# Substitutions at the interface of a minibinder and Vagococcus Prp

The starting design was a 63-residue, three-helix minibinder modelled against a largely helical surface of the ribosomal processing cysteine protease Prp from Vagococcus.

Target sequence: MIYCRFKRDKQQTITMLEVSGHANAGPYGSDIVCAAVSAIVISTINGIEKLSGVAPILDIDNDNEGYIYLSVREDLTTDEALVTQILLENAVLGLQDIQENYGEFVEVSHID

Starting binder sequence: SLSPGEKALRLAALLAAPIFAEENGVSLEEGYAAAYNLPREYREGRLSPATQRFLDWLQRKFQ

Co-folded model of the target and the binder:
Amino acid sequence: MIYCRFKRDKQQTITMLEVSGHANAGPYGSDIVCAAVSAIVISTINGIEKLSGVAPILDIDNDNEGYIYLSVREDLTTDEALVTQILLENAVLGLQDIQENYGEFVEVSHID
Amino acid sequence: SLSPGEKALRLAALLAAPIFAEENGVSLEEGYAAAYNLPREYREGRLSPATQRFLDWLQRKFQ
């Protein structure tokens, strides 16, 4: 199971996106679903860096479970924050679309 | 004729195709073709070498 989790602050801006889950030789279709989630995350990270000029804070842990933790920097300018939020909101929408069709393999959750 | 789920997978894969092309020294056209064909070739059990490299790359980025 792939878990995509995100947090919002009091202003409803996304502050964190976490993707965890093990890329095993699982049931048919699980490998391509993992690949699709990775594609969304990769493009989002690249887009934030290229379009805002400021990379998000990343923690990538390959021990035991596939894992990436993305944090939004607190020192962004207004324009940097706007670009970052648009791309993160688009990432959440893409992950939710995958969940709608592959909910047995992907869970997208808003956490506090 | 892809299922709605396979179309969602294709759209996701296409987002990463330019990054794949740049990092792996392949043409943009080859990157987009691999992403576009991935759901169908996967379903058919016959991944071309280019599509296999793209799938492997996606799985390695966070694994």
């Amino acid at each position: 199971m792939i878990y995509c989790r995100f947090k919002r602050d009091k202003q409803q801006t996304i502050t964190m996106l976490e993707v965890s889950g093990h890329a095993n030789a699982g049931p048919y279709g699980s490998d391509i679903v993992c690949a699709a989630v990775s594609a969304i995350v990769i493009s989002t990270i690249n887009g934030i860096e290229k379009l805002s000029g400021v990379a998000p804070i990343l923690d990538i842990d390959n021990d035991n479970e596939g894992y990436i933790y993305l944090s939004v920097r607190e020192d962004l300018t207004t324009d940097e924050a706007l670009v970052t939020q648009i791309l993160l909101e688009n990432a959440v929408l893409g992950l939710q679309d995958i969940q709608e069709n592959y909910g047995e393999f992907v869970e997208v959750s808003h956490i506090d | 004729s892809l299922s709605p789920g396979e179309k969602a997978l294709r759209l996701a894969a296409l987002l990463a195709a330019p990054i794949f092309a740049e990092e792996n020294g392949v043409s943009l056209e080859e990157g987009y073709a691999a992403a576009y064909n991935l759901p169908r070739e996967y379903r058919e059990g016959r991944l071309s070498p280019a599509t296999q490299r793209f799938l492997d790359w996606l799985q390695r980025k966070f694994q």

Binder helix 1 laid Leu9, Ala12, Ala16 and Ile19 along the target helix running from Ile32 to Asn46. From binder helix 2, Leu38 and Tyr42 met target Ile32, while helix 3 and the tail rested against target Ala35, Ala39, Ile42 and their neighbours. All structures were predictions, and effects on binding were scored from them rather than measured.

## Around target Ile32 and Tyr102

Trial 1 introduced L38F, which ranked far worse than the starting design, its parent. Leu38 in binder helix 2 had packed against target Ile32, but the phenylalanine variant could not be placed reliably on the target. A larger, rigid ring may not have fitted where the leucine did.

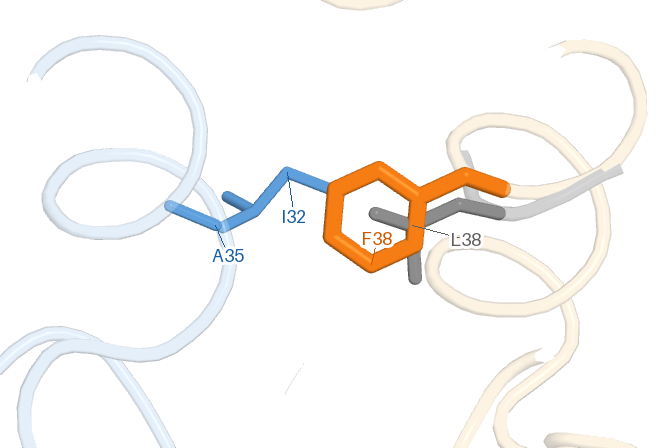
L38F beside target Ile32 and Ala35, with the old side chain in gray, the new one in orange and target residues in blue. These views use one predicted model apiece and draw its polar contacts as dashes; a bond that most other predictions lack is treated as absent in the text.

In trial 2, G5S caused a large predicted loss. Gly5 in binder helix 1 had only grazed target Asn101 and Tyr102, and with serine no dependable complex was predicted. Glycine lacks a side chain, so its value may have lain in letting the helix approach closely.

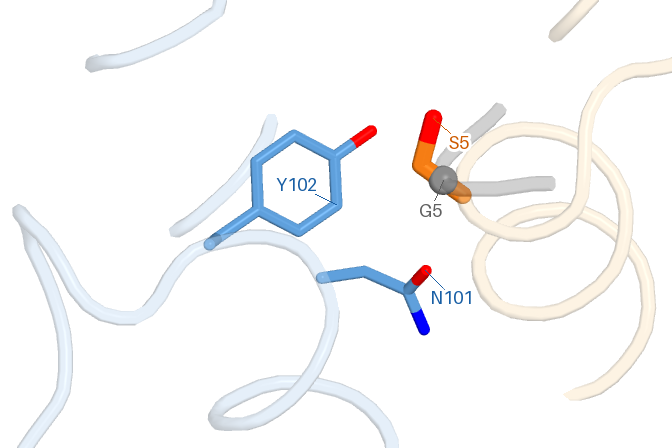
G5S beside target Asn101 and Tyr102.

L55F, in trial 3, was superior by the score and became the parent. Leu55 in binder helix 3 had scarcely reached target Asp31 and Ala35, whereas phenylalanine packed against both and against Ile32. The ring plausibly covered more surface at this end of the target helix.

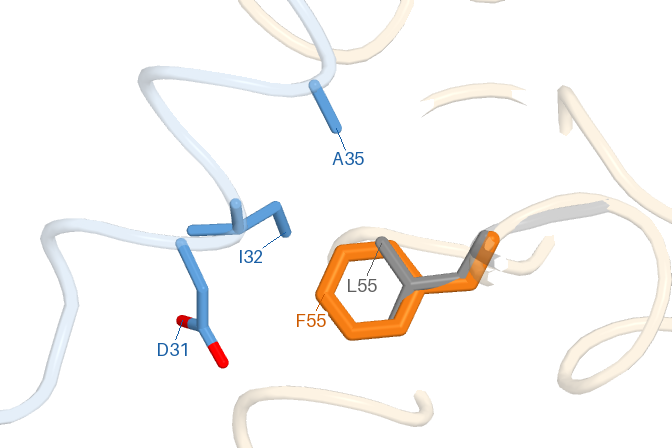
L55F with target Asp31, Ile32 and Ala35.

Trial 4 repeated G5S on the new parent, and computed binding fell sharply. The backbone of Gly5 had hydrogen-bonded to target Asn101. Serine instead packed against target Asn101 and Tyr102, and binder Glu6 lost its backbone hydrogen bond to Tyr102. Even a small side chain appeared to disturb the seating of helix 1.

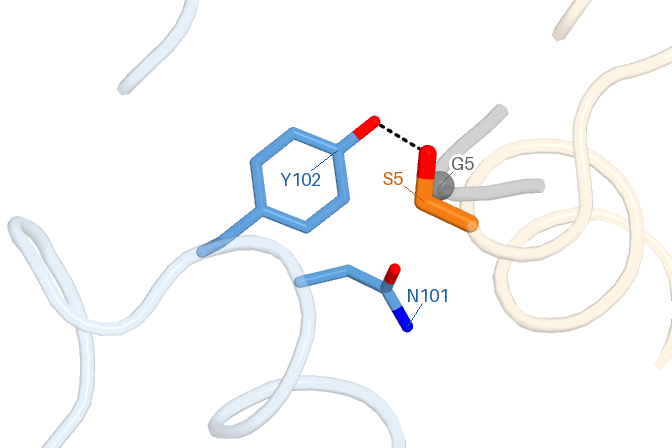
G5S in the Phe55 background, with target Asn101 and Tyr102.

## Both ends of the central target helix

With I19T in trial 5, the ranking was essentially unchanged and the parent was kept. Ile19 in binder helix 1 had packed against target Ile42 and Asn46. Threonine retained the Ile42 contact and hydrogen-bonded to Asn46. Elsewhere, binder Glu22 gained a salt bridge to target Lys50, and binder Glu6 lost its backbone bond to target Tyr102. These changes may have offset one another.

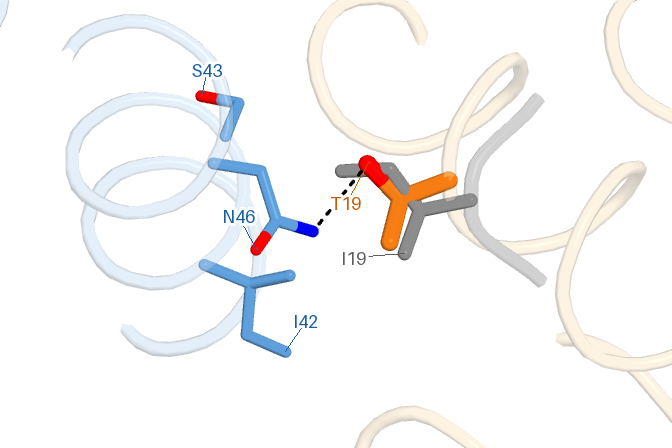
I19T with target Ile42, Ser43 and Asn46.

Trial 6 tested P39D, which was far inferior by the score. Pro39 in binder helix 2 had made only glancing contact with target Ile32, and the aspartate variant had no reliable placement. A charge beside a hydrophobic side chain can be costly, but losing proline's constraint on the backbone could also have mattered.

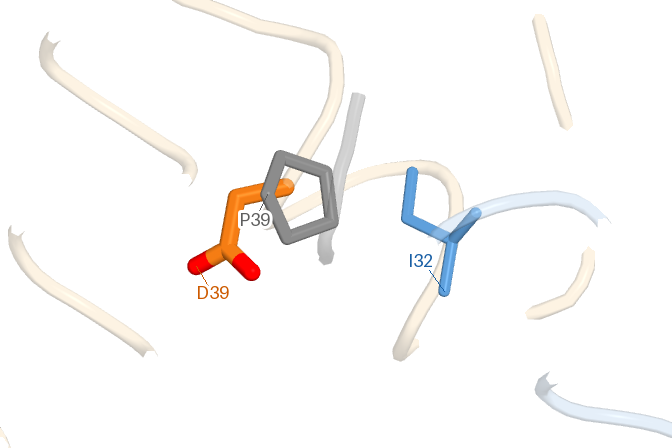
P39D beside target Ile32.

P39V, in trial 7, also ranked far worse. Again the light contact with target Ile32 gave way to an uncertain complex. Because valine is nonpolar, charge alone could not explain both results. Proline more likely helped shape the binder segment that presented Leu38 and Tyr42.

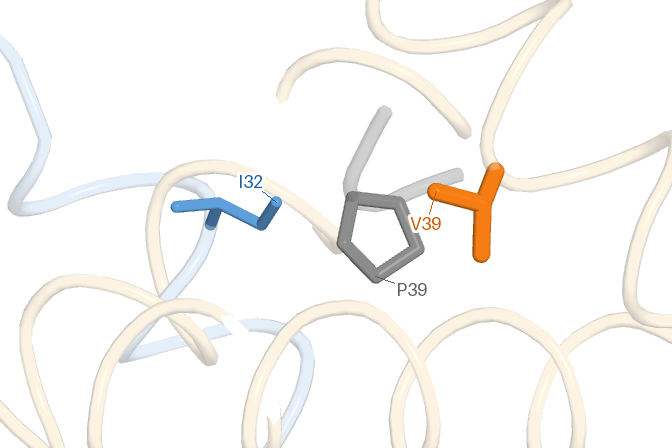
P39V near target Ile32, with the variant laid onto the parent's pose.

## Helix 1 and the target segment from Asp97 to Tyr102

Trial 8 introduced L11R and gave a predicted gain, so Arg11 joined Phe55 in the parent. Leu11 had made no consistent target contact, whereas arginine formed a salt bridge with target Asp97. Binder Ala8 also came to rest against Asp97, although Gly5 lost its backbone bond to target Asn101. The long, positively charged side chain probably helped by reaching an acidic group with which leucine could not pair.

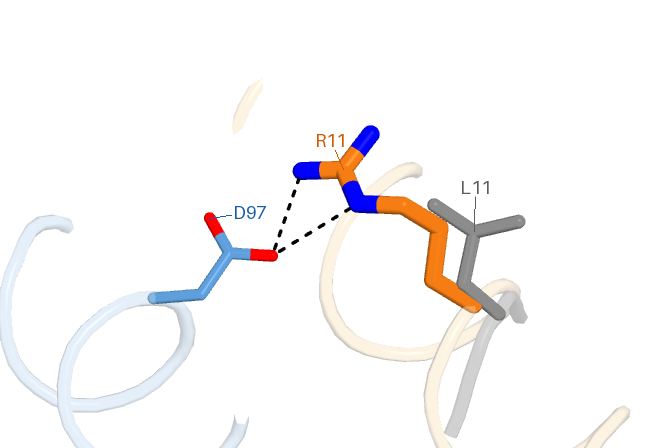
L11R with target Asp97.

P4Y left computed binding about level in trial 9 and was not retained. Both proline and tyrosine, near the start of binder helix 1, merely brushed target Asn101. The larger ring apparently found little to pack against at this edge.

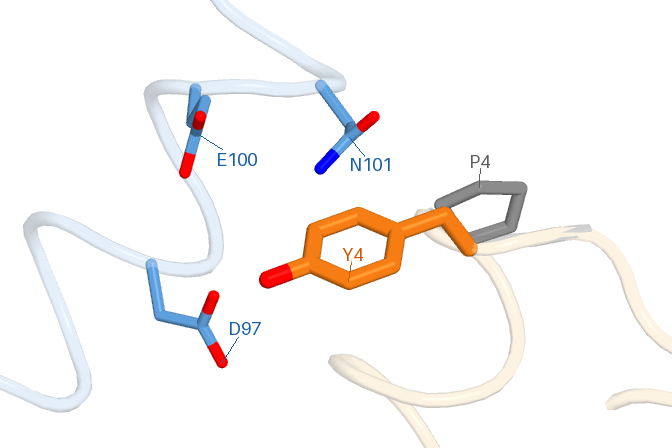
P4Y near target Asp97, Glu100 and Asn101.

In trial 10, E6D ranked alongside the parent, which stayed in place. Aspartate kept the backbone hydrogen bond that binder Glu6 had made to target Tyr102 and added another hydrogen bond to the same residue. Such bonds compete with water, which may explain the lack of benefit.

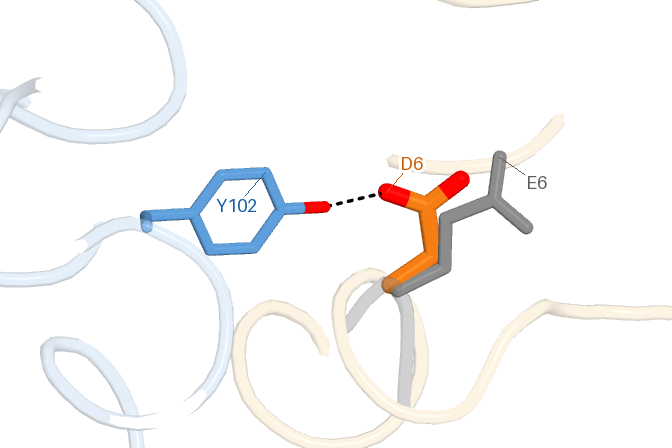
E6D beside target Tyr102.

G5F, in trial 11, produced a large predicted loss. Where glycine had lightly touched target Asn101 and Tyr102, phenylalanine packed against target Ile32, Val33, Ala36, Ile98 and Tyr102. Its neighbours changed partners: binder Leu9 exchanged target Val33 and Tyr102 for Ala36, binder Ala12 gained target Ala39, and binder Ala8 lost target Asp97. The ring seemed to win its contacts by displacing helix 1. Together with the serine results, this suggested that the parent's arrangement left no room for a side chain here.

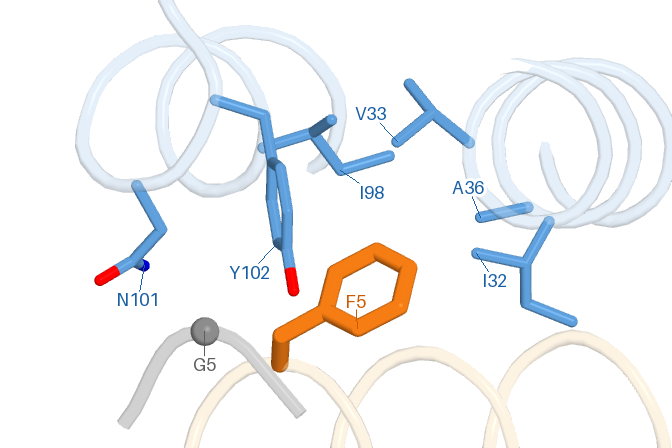
G5F among target Ile32, Val33, Ala36, Ile98, Asn101 and Tyr102.

## Helices 2 and 3 and the binder's tail

Trial 12, R43S, made no appreciable difference to the score and was not carried forward. Arginine and serine at this helix 2 position each made marginal contact with target Tyr28, suggesting that neither length nor charge contributed much.

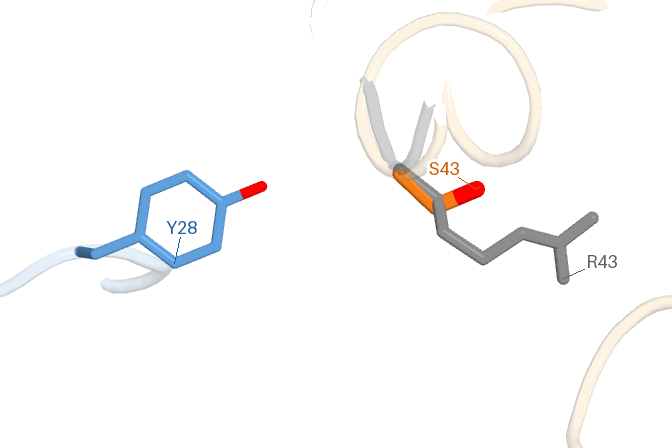
R43S beside target Tyr28.

The reversal F55L in trial 13 ranked about the same, and the parent kept Phe55. Packing against target Asp31, Ile32 and Ala35 dwindled to light contact, and binder Phe62 lost target Ile60, but binder Gln59 gained a hydrogen bond to the backbone of Asp31. That bond may have compensated. The advantage of phenylalanine in trial 3 was thus not evident in this Arg11 background.

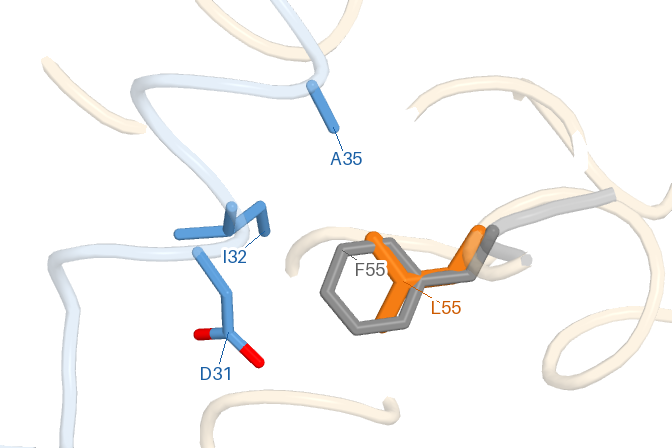
F55L with target Asp31, Ile32 and Ala35.

In trial 14, F62N brought neither a clear predicted gain nor a loss, leaving the parent unchanged. Phe62 in the binder's tail had packed against target Ser38, Val41, Ile42, Ile60 and Ile68, with a backbone hydrogen bond to target Asn62. The asparagine only skimmed target Asn62 and Ile68. The contacts did not explain why losing so much packing cost so little.

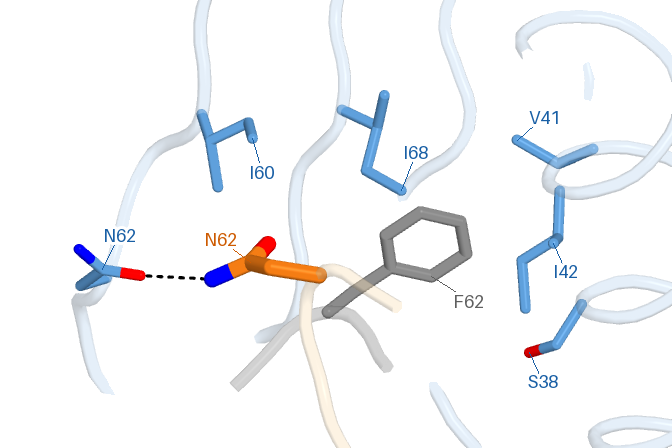
F62N with target Ser38, Val41, Ile42, Ile60, Asn62 and Ile68.

Q63I was comparable to the parent by the score in trial 15 and was not adopted. The binder's terminal glutamine had lain against target Asn62, whereas isoleucine met target Val19. A mobile chain end might have accommodated either partner without depending on it.

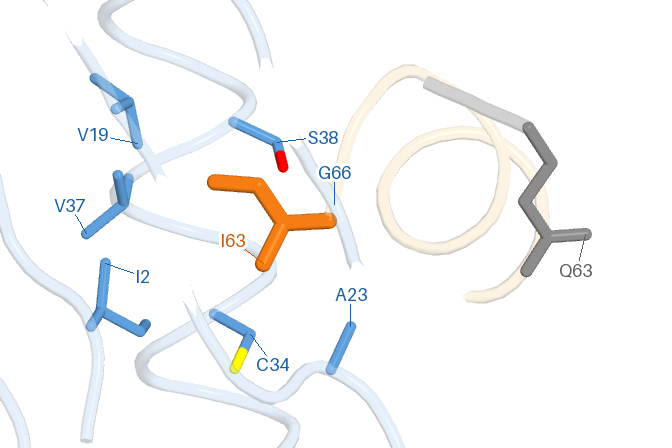
Q63I near target Val19, Cys34, Val37 and Ser38, with the parent laid onto the variant's pose.

With Y42M in trial 16, computed binding dropped steeply. Tyr42 in binder helix 2 had packed against target Tyr28, Gly29, Asp31 and Ile32, hydrogen-bonding to Asp31 and the backbone of Gly29. Methionine kept only the packing against Tyr28 and Ile32. Binder Pro39 and Arg43 settled against target Ile32 and Tyr28, respectively, while binder Phe55 lost target Ile32 and Phe62 lost target Ile60. Tyrosine probably suited this partly polar site by combining a flat ring with a hydroxyl group, although the substitution did not separate their contributions.

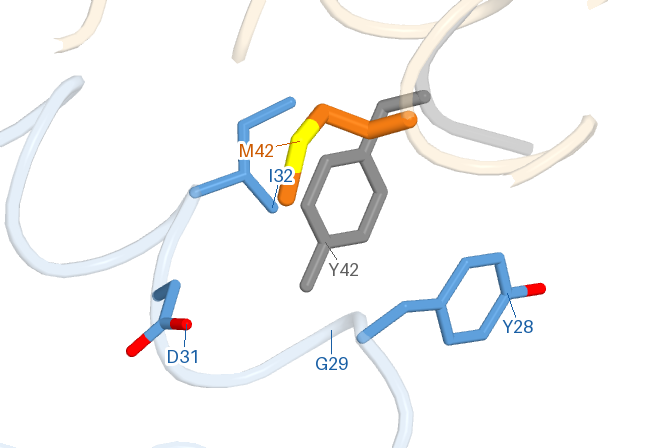
Y42M with target Tyr28, Gly29, Asp31 and Ile32.

## The interface as a whole

The best-ranked design was the trial 8 variant, carrying L11R and L55F. It ranked far better than the start, and its interface was predicted with confidence.

Final binder sequence: SLSPGEKALRRAALLAAPIFAEENGVSLEEGYAAAYNLPREYREGRLSPATQRFFDWLQRKFQ

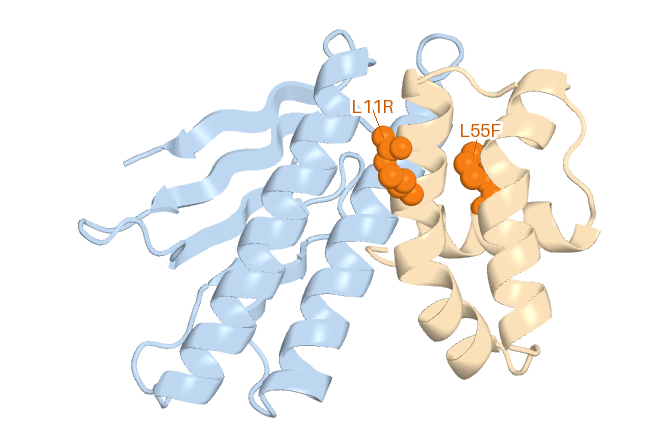
The final complex, with the target in pale blue, the binder in pale orange and the side chains introduced by L11R and L55F as orange spheres.

The predictions favored a binder that covered the central target helix with a nonpolar face, formed here by Leu9, Ala12, Leu15, Ala16, Ile19 and Leu58, of which only position 19 was varied. Around that face, they favored arginine at binder position 11 opposite target Asp97, leucine at 38 against target Ile32, and tyrosine at 42 for packing and hydrogen bonds at target Gly29 and Asp31. Phenylalanine at 55 helped in one background and was dispensable in another.

They also favored keeping binder Gly5 and Pro39, probably for clearance and backbone shape, despite their sparse contacts. Binder positions 4, 6, 19, 43, 62 and 63 each tolerated the one alternative tried. The changes to avoid, according to the predictions, were adding a side chain at 5, enlarging Leu38 to phenylalanine, replacing Pro39, and giving up the ring and hydroxyl of Tyr42.